# Side-chain swaps in an antibody Fv against beta-mammal toxin Css4

The target is beta-mammal toxin Css4: MNSLLMITACLALVGTVWAKEGYLVNSYTGCKFECFKLGDNDYCLRECRQQYGKGSGGYCYAFGCWCTHLYEQAVVWPLPNKTCNGK

The starting Fv, numbered sequentially along each chain: VH: QVQLVQSGAEVKKPGASVKVSCKASGYTSTDADINWVRQAPGQGLEWMGEIDVDNGYTYYDEKFQGRVTMTRDTSISTAYMELSRLRSDDTAVYYCARSEWEDGGAMKYWGQGTTVTVSS VL: DIQMTQSPSFLSASVGDRVTITCRASQSIRNLLAWYQQKPEKAPKRLIYKASTLDSGVPSRFSGSGSGTEFTLTISSLQPEDFATYYCQQNFGYPSTFGQGTKLEIK

Here is the predicted structure of the unmutated complex.
């Protein structure tokens, strides 16, 4: 029995499974995408979906675009090897 | 269980507009979109656009930009798709379909379809 | 736009056969691919989402695999009720796009 398949089946049986979330990140600069209209935000929704696919969500949280319902391998802020516009 | 019920068949002349309704029933989350998909006779499926059920934000395929308007009325759990300046090649079955975000945007629940015929 | 190319366009097979339908994307769509079955004069029915997750109520003879640009739908032992047209759909890029469909005929 594949242990990964068993873990996935068990999580489905126990109810809510949290999808990946995080701040939308510009892979060239390492910076978050800024926003000013907190909460529901068309710009953040569109930008999150552009990077992560049409099933993702997005809203403005603490002046950064926060993306939801992401696939597991999605890359979110902060990048492991890059700081915002820094060296 | 979620059910989507669409308005009835329509016959239109070229140049007219059509507005198709899609009423949702059953327990639903707000992390979802209503998609509109059409299928011309004997042809494949064509995605037209979507509307977020909670905040009403829309995405349209560029082929329909300027002719399509998608709206919703949360008080009656109903989405609408209006297509203007109809032409004969708009003859198709129009489906509404609900996609839940946790499923990666794939459309789980489909309306029965609304036949729109455009003829001169 | 991300183009989705299905093969074959038509397939004729016998009850009990193993059937494979392939869908290729013009660029990576990760695992954001769904498979639908459509019978004549009916709305499509979702079979699989996220490339390989089987919907509840869908028989276990259906399976999906793939990621990136190449995906397959497999029916392990074809049944008479499986004659239909099958579509793949990508949900990564806008606009969302469908493959052209595969019509499966049962002998």
């Amino acid at each position: 029995m594949n242990s990964l398949l068993m873990i996935t089946a068990c999580l489905a049986l126990v109810g809510t499974v949290w999808a990946k979330e995080g701040y939308l990140v510009n892979s060239y600069t390492g910076c978050k995408f800024e926003c000013f209209k907190l909460g529901d935000n068309d710009y953040c929704l569109r930008e999150c979906r552009q990077q992560y696919g049409k099933g993702s969500g997005g809203y403005c949280y603490a002046f950064g675009c926060w993306c939801t319902h992401l696939y597991e391998q999605a890359v979110v802020w902060p990048l492991p090897n890059k700081t915002c516009n820094g060296k | 269980q979620v059910q989507l019920v669409q308005s009835g068949a329509e016959v239109k002349k070229p140049g007219a507009s059509v507005k198709v309704s899609c009423k949702a029933s059953g327990y639903t989350s707000t992390d979802a979109d209503i998609n509109w998909v059409r299928q011309a006779p004997g042809q494949g499926l064509e995605w037209m656009g979507e509307i977020d059920v909670d905040n009403g934000y829309t995405y349209y395929d560029e082929k329909f930009q300027g002719r399509v308007t998608m709206t919703r009325d949360t008080s009656i759990s109903t989405a609408y798709m209006e297509l203007s300046r109809l032409r004969s090649d708009d003859t198709a079955v129009y489906y509404c379909a609900r996609s839940e975000w946790e499923d990666g945007g794939a459309m789980k629940y489909w309306g029965q379809g609304t036949t729109v015929t455009v003829s001169s | 736009d991300i183009q989705m190319t299905q093969s074959p366009s038509f397939l004729s097979a016998s009850v009990g056969d193993r059937v494979t339908i392939t869908c290729r994307a013009s660029q990576s769509i990760r695992n954001l691919l769904a498979w639908y079955q459509q019978k004549p004069e009916k709305a499509p029915k979702r079979l699989i989402y996220k490339a390989s997750t089987l919907d509840s109520g869908v028989p276990s003879r259906f399976s999906g695999s793939g990621s990136g640009t190449e995906f397959t739908l497999t029916i392990s032992s074809l049944q008479p009720e499986d004659f239909a047209t099958y579509y793949c759909q990508q949900n990564f890029g806008y606009p969302s796009t469908f493959g052209q469909g595969t019509k499966l005929e049962i002998k």

All structures and changes in binding described here are predictions, and none has been measured.

## The contacts around toxin R49

Round 1 makes the swap VH D33->E in the starting design, the first parent, and the variant is expected to be a much weaker binder. VH D33 forms a salt bridge with toxin R49, whereas the glutamate variant cannot be placed reliably on the toxin. The charge is unchanged, so the likely problem is the extra methylene, which moves the carboxylate.

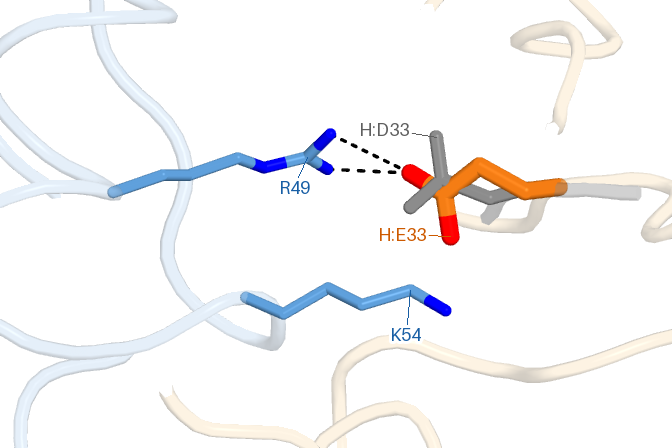
VH D33->E beside toxin R49 and K54, with the old side chain gray, the new one orange and the toxin residues blue. The close-ups each come from a single predicted structure, whose polar contacts are dashed; the discussion ignores those that don't recur across predictions.

Round 2 tries VL Y94->D, and the prediction is a weaker binder. The tyrosine lies against toxin R49 and K54; with aspartate, no dependable complex emerges. An acid might seem a natural partner for these basic residues, but arginine and lysine also have long hydrocarbon stems, which a ring probably covers better. The parent stays.

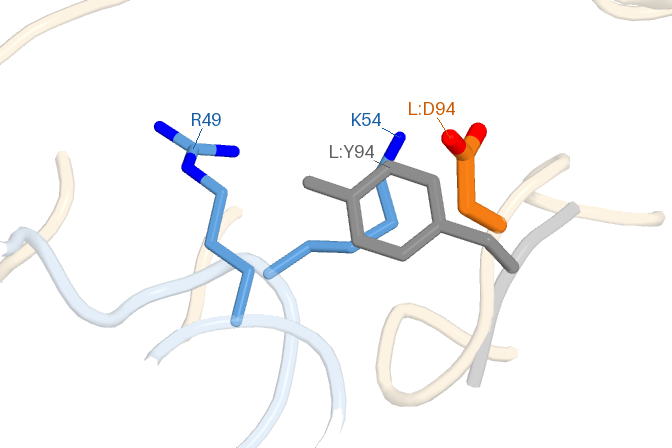
VL Y94->D with toxin R49 and K54.

## CDR-H2 and CDR-L1

In round 3, VH N55->S is expected to give a stronger binder, and it becomes the parent. The asparagine only grazes toxin D40 and L45, and the serine is just as loosely engaged with toxin D42 and L45. Nearby, VH Y57 trades its contact with toxin N41 for one with R46, while VH D31 loses its hydrogen bond and packing with toxin H69. These mixed changes do not clearly explain the gain.

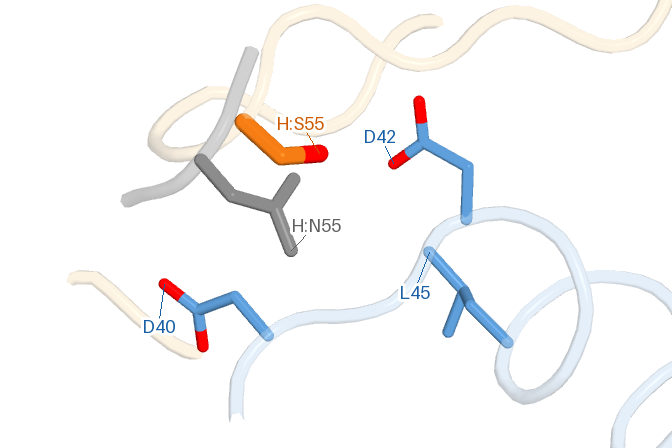
VH N55->S near toxin D40, D42 and L45.

Round 4 introduces VL R30->Y, for which a stronger binder is predicted. The arginine both hydrogen-bonds to toxin Y71 and rests against it, and the tyrosine keeps only the packing. Contact between aromatic rings may be worth more here than a hydrogen bond from a flexible, charged side chain. VL Y30 is carried forward along with VH S55.

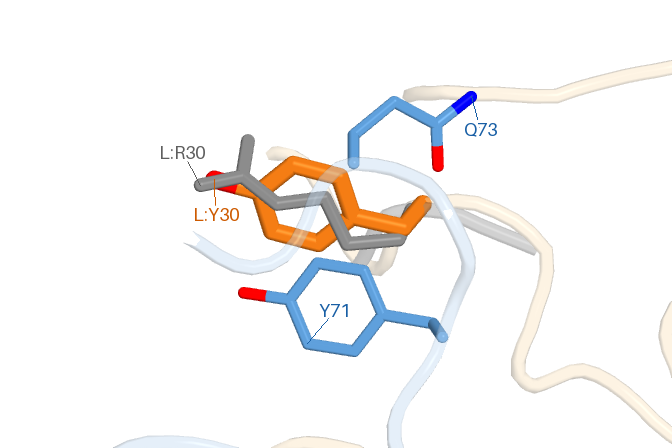
VL R30->Y next to toxin Y71 and Q73.

## The pocket for toxin K54

Round 5, VH E50->Y, is expected to yield a far weaker binder. The glutamate forms salt bridges with both toxin R49 and K54, and the tyrosine variant has no trustworthy bound structure. Replacing the charge with a bulky neutral ring plausibly deprives both basic residues of a partner and crowds them too. The swap is dropped.

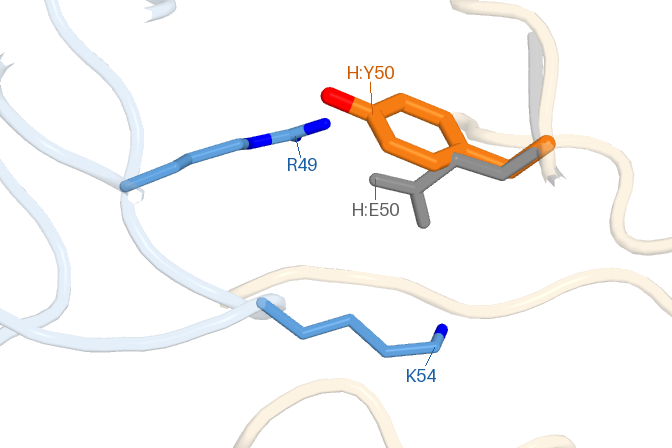
VH E50->Y laid onto the parent's pose, with toxin R49 and K54.

Round 6 tests VH G105->Y. The expected result is a much weaker binder, so glycine stays. VH G105 hydrogen-bonds to toxin K54 through its backbone, and with tyrosine the placement of the Fv becomes uncertain. Tyrosine has the same backbone groups, which suggests that the loop either lacks room for the side chain or needs a shape that glycine adopts more easily.

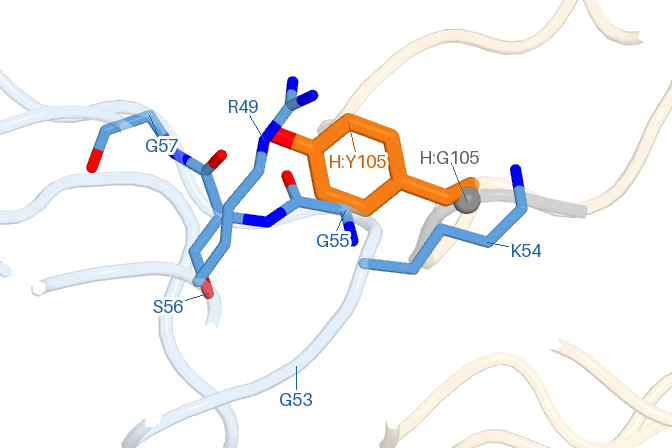
VH G105->Y overlaid on the parent's pose, among toxin R49, G53, K54, G55, S56 and G57.

Round 7 combines VL N91->R/F92->L, and the pair is predicted to make a far weaker binder. In the parent, VL N91 sits against toxin K54 and shares a backbone-to-backbone hydrogen bond with it, while VL F92 contacts toxin Y52 and Y71. The variant gives no reliable complex. Arginine could repel the lysine, and leucine gives up an aromatic surface, but the two effects cannot be separated. Neither swap is kept.

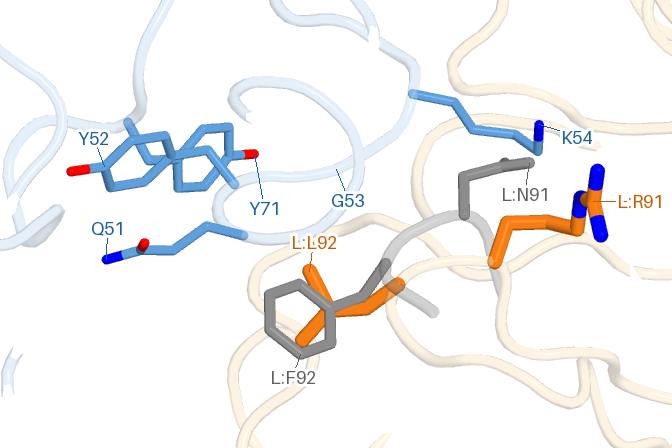
VL N91->R/F92->L with toxin Q51, Y52, G53, K54 and Y71.

## Packing at the toxin's helix and Y71

Round 8 makes VH Y57->K/VL Y30->K, and a much weaker binder is expected. VH Y57 spreads across D42, L45 and R46 on the toxin's helix, where lysine only brushes D42 and L45. VL K30 still lies against toxin Y71. Elsewhere, VH D31 regains toxin H69 and VH D54 is no longer close to toxin D40, but VH S99 loses a hydrogen bond to toxin K54 and VL F92 leaves toxin Y71. Flexible lysines probably stand in poorly for flat rings, though either swap could be responsible. Both tyrosines remain in the parent.

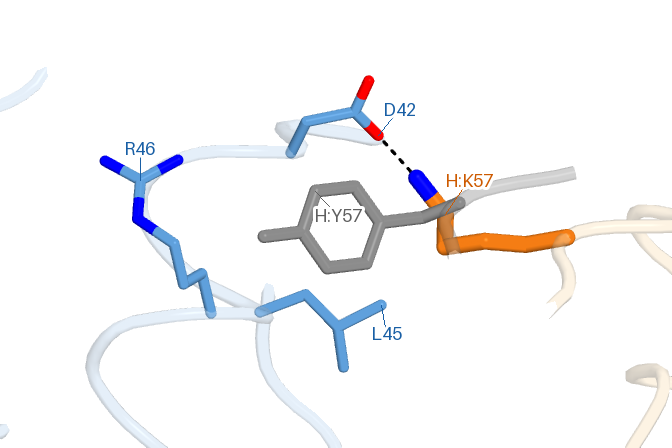
VH Y57->K beside toxin D42, L45 and R46.

In round 9, VL L32->V is expected to produce a far weaker binder and is set aside. Leucine makes only glancing contact with toxin Y52 and Y71, whereas valine settles against Y71. The hydrogen bond from VH S99 to toxin K54 disappears again. That could reflect a shift in how the toxin is seated, but the contacts hardly account for so large a loss.

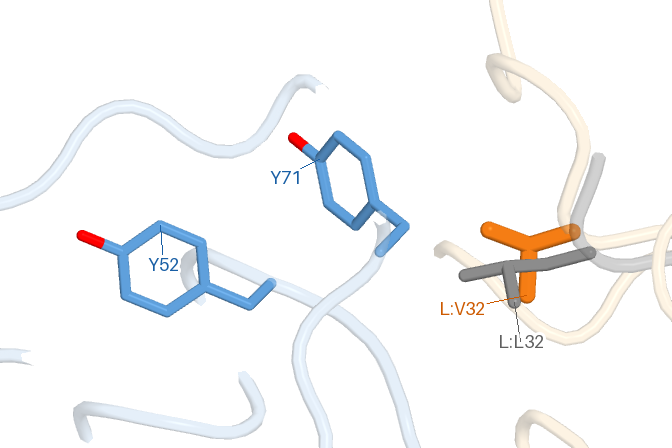
VL L32->V near toxin Y52 and Y71.

## VH hydrogen bonds to toxin K54

Round 10 tries VH G105->E, which is predicted to be a much weaker binder than the parent. Glycine offers toxin K54 a backbone hydrogen bond, and glutamate could in principle add a salt bridge, yet no convincing bound arrangement results. An acid fares poorly just as tyrosine does, pointing to space or backbone shape as the constraint.

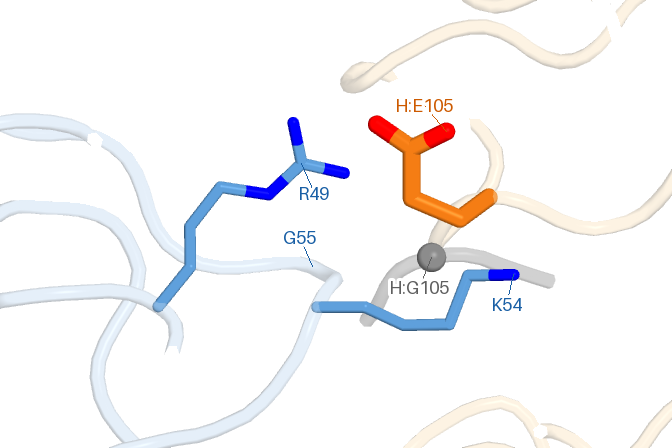
VH G105->E with toxin R49, K54 and G55.

For round 11, the swap is VH N35->Y and the expectation is a far weaker binder. The compact amide of VH N35 hydrogen-bonds to toxin K54, while the tyrosine variant cannot be positioned with confidence. The ring probably takes up space that the lysine needs. The parent is unchanged.

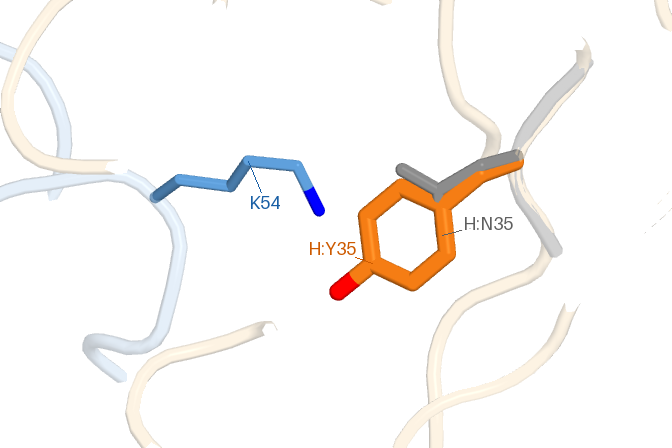
VH N35->Y superimposed on the parent's pose, beside toxin K54.

## CDR-H2, CDR-H3 and CDR-L1

Round 12 pairs VH D54->R/W101->Y, and the variant is expected to be a stronger binder. VH D54 sits close to the like charge of toxin D40; arginine removes that mismatch while making only light contact. VH W101 rests on toxin G57 and H69, and tyrosine keeps both, adds toxin G55 and hydrogen-bonds to toxin R49. In addition, VH D52 gains a salt bridge with toxin R49, and VH E50 now lies against toxin K54. Reduced repulsion and a fuller polar network are both plausible causes, and neither swap is tested alone. Both enter the parent.

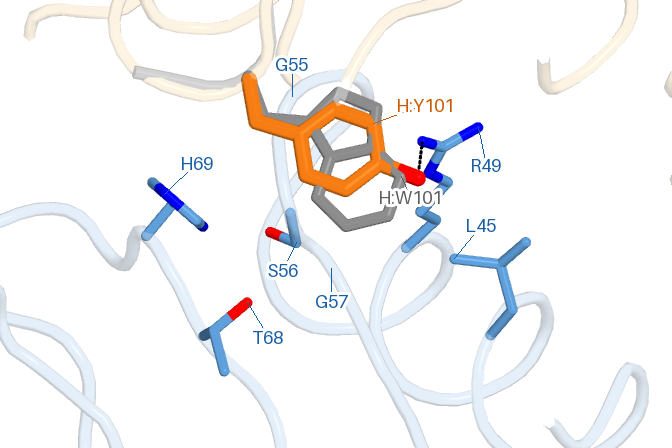
VH W101->Y among toxin L45, R49, G55, S56, G57, T68 and H69.

Round 13 makes VL Y30->L, giving what is expected to be a much weaker binder. Both side chains pack against toxin Y71, and VH R54 gains packing with toxin D40, so no lost contact explains the result. Tyrosine outperforms both arginine and leucine in single swaps, which suggests that toxin Y71 prefers an aromatic partner. VL Y30 is retained.

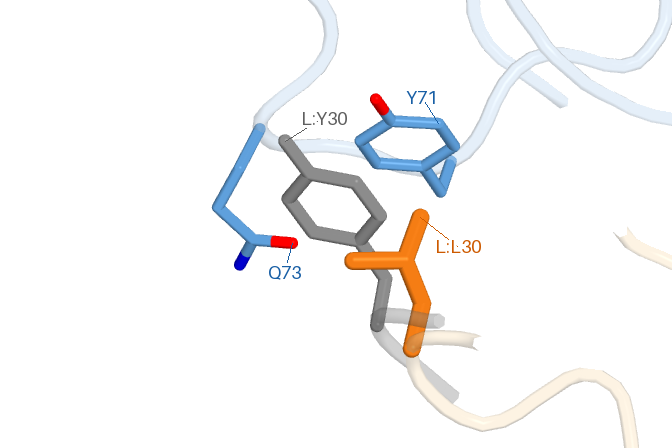
VL Y30->L beside toxin Y71 and Q73.

## CDR-H3 along the toxin's K54 loop

With VH G105->W in round 14, a far weaker binder is predicted. The parent's glycine has its backbone hydrogen bond to toxin K54, while the tryptophan variant finds no well-defined position on the toxin. This matches tyrosine and glutamate and supports the idea of a tight spot in the loop, although no small replacement is tested.

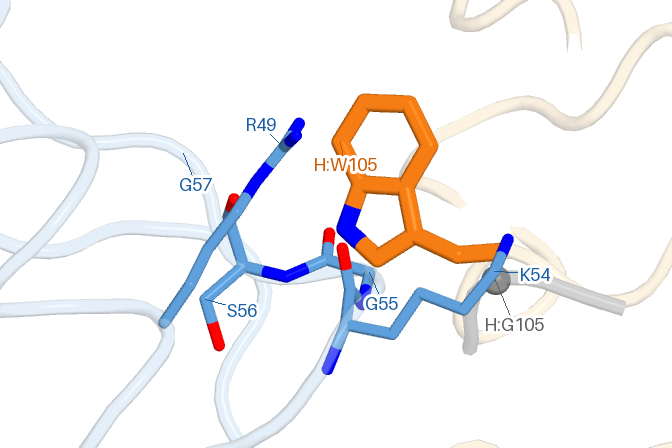
VH G105->W laid onto the parent's pose, with toxin R49, K54, G55, S56 and G57.

Round 15 tests VH S99->E. It is expected to be a weaker binder, and serine stays. The serine hydrogen-bonds to toxin K54, whereas glutamate packs against that lysine and forms a salt bridge with it, so the contacts alone would suggest a gain. Toxin K54 already pairs with VH E50, however, and another carboxylate may cost more in lost hydration and repulsion than it returns.

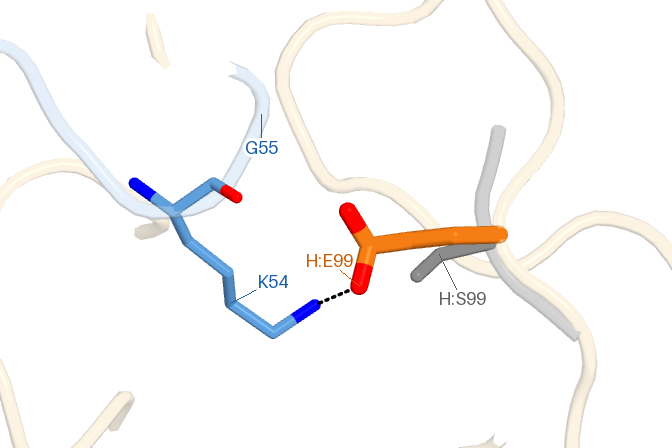
VH S99->E next to toxin K54 and G55.

Round 16 brings VH Y101->D, expected to make a weaker binder. Aspartate turns the hydrogen bond with toxin R49 into a salt bridge and still contacts toxin G55 and H69, but it no longer reaches G57. VH W47 and E50 also stop packing against toxin K54. The new charge pair apparently does not repay the surface covered by a ring, and the swap is not kept.

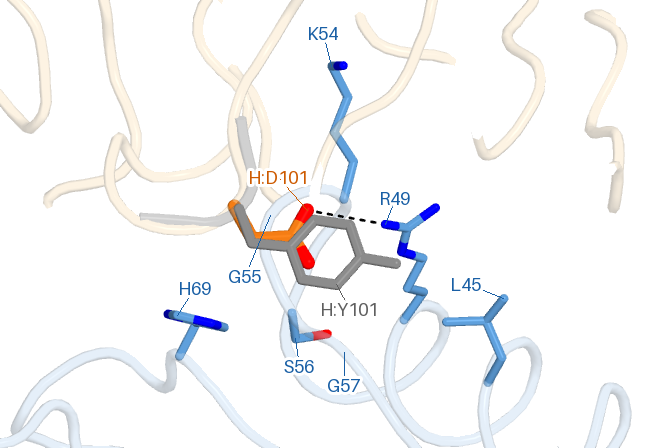
VH Y101->D among toxin L45, R49, K54, G55, S56, G57 and H69.

## The whole interface

The best design is the parent from round 12, carrying VH D54->R/N55->S/W101->Y and VL R30->Y. It is expected to be a much stronger binder than the start, and its interface is modelled with confidence.

Its sequence: VH: QVQLVQSGAEVKKPGASVKVSCKASGYTSTDADINWVRQAPGQGLEWMGEIDVRSGYTYYDEKFQGRVTMTRDTSISTAYMELSRLRSDDTAVYYCARSEYEDGGAMKYWGQGTTVTVSS VL: DIQMTQSPSFLSASVGDRVTITCRASQSIYNLLAWYQQKPEKAPKRLIYKASTLDSGVPSRFSGSGSGTEFTLTISSLQPEDFATYYCQQNFGYPSTFGQGTKLEIK

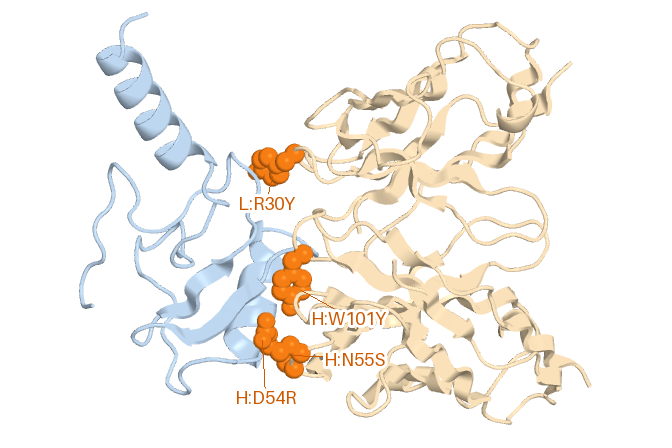
The whole final complex, with the toxin pale blue, the Fv pale orange and the side chains that differ from the start as orange spheres.

The predictions favor a binder that fits closely around toxin R49 and K54. The arginine is met by the acids VH D33, E50 and D52 and by a hydrogen bond from VH Y101. The lysine pairs with VH E50, hydrogen-bonds to the small polar VH N35 and S99 and the backbones of VH G105 and VL N91, and is enclosed by VH W47 and VL Y94 and S96.

Around this core, they favor aromatic side chains: VH Y57 on the toxin's helix, VH Y101 over toxin G55, G57 and H69, and VL Y30 and F92 at toxin Y71. They also lean against an acid at VH 54, opposite toxin D40. The evidence for VH 54, VH 57 and VL 92 comes only from paired swaps.

The changes to avoid, by these predictions, are bulk at VH 35, 50 and 105, a longer acid at VH 33, and valine for leucine at VL 32. Adding acid simply because the site is basic is also disfavored: at VL 94 and VH 99, 101 and 105 it is expected to give a weaker binder, even where a new salt bridge forms.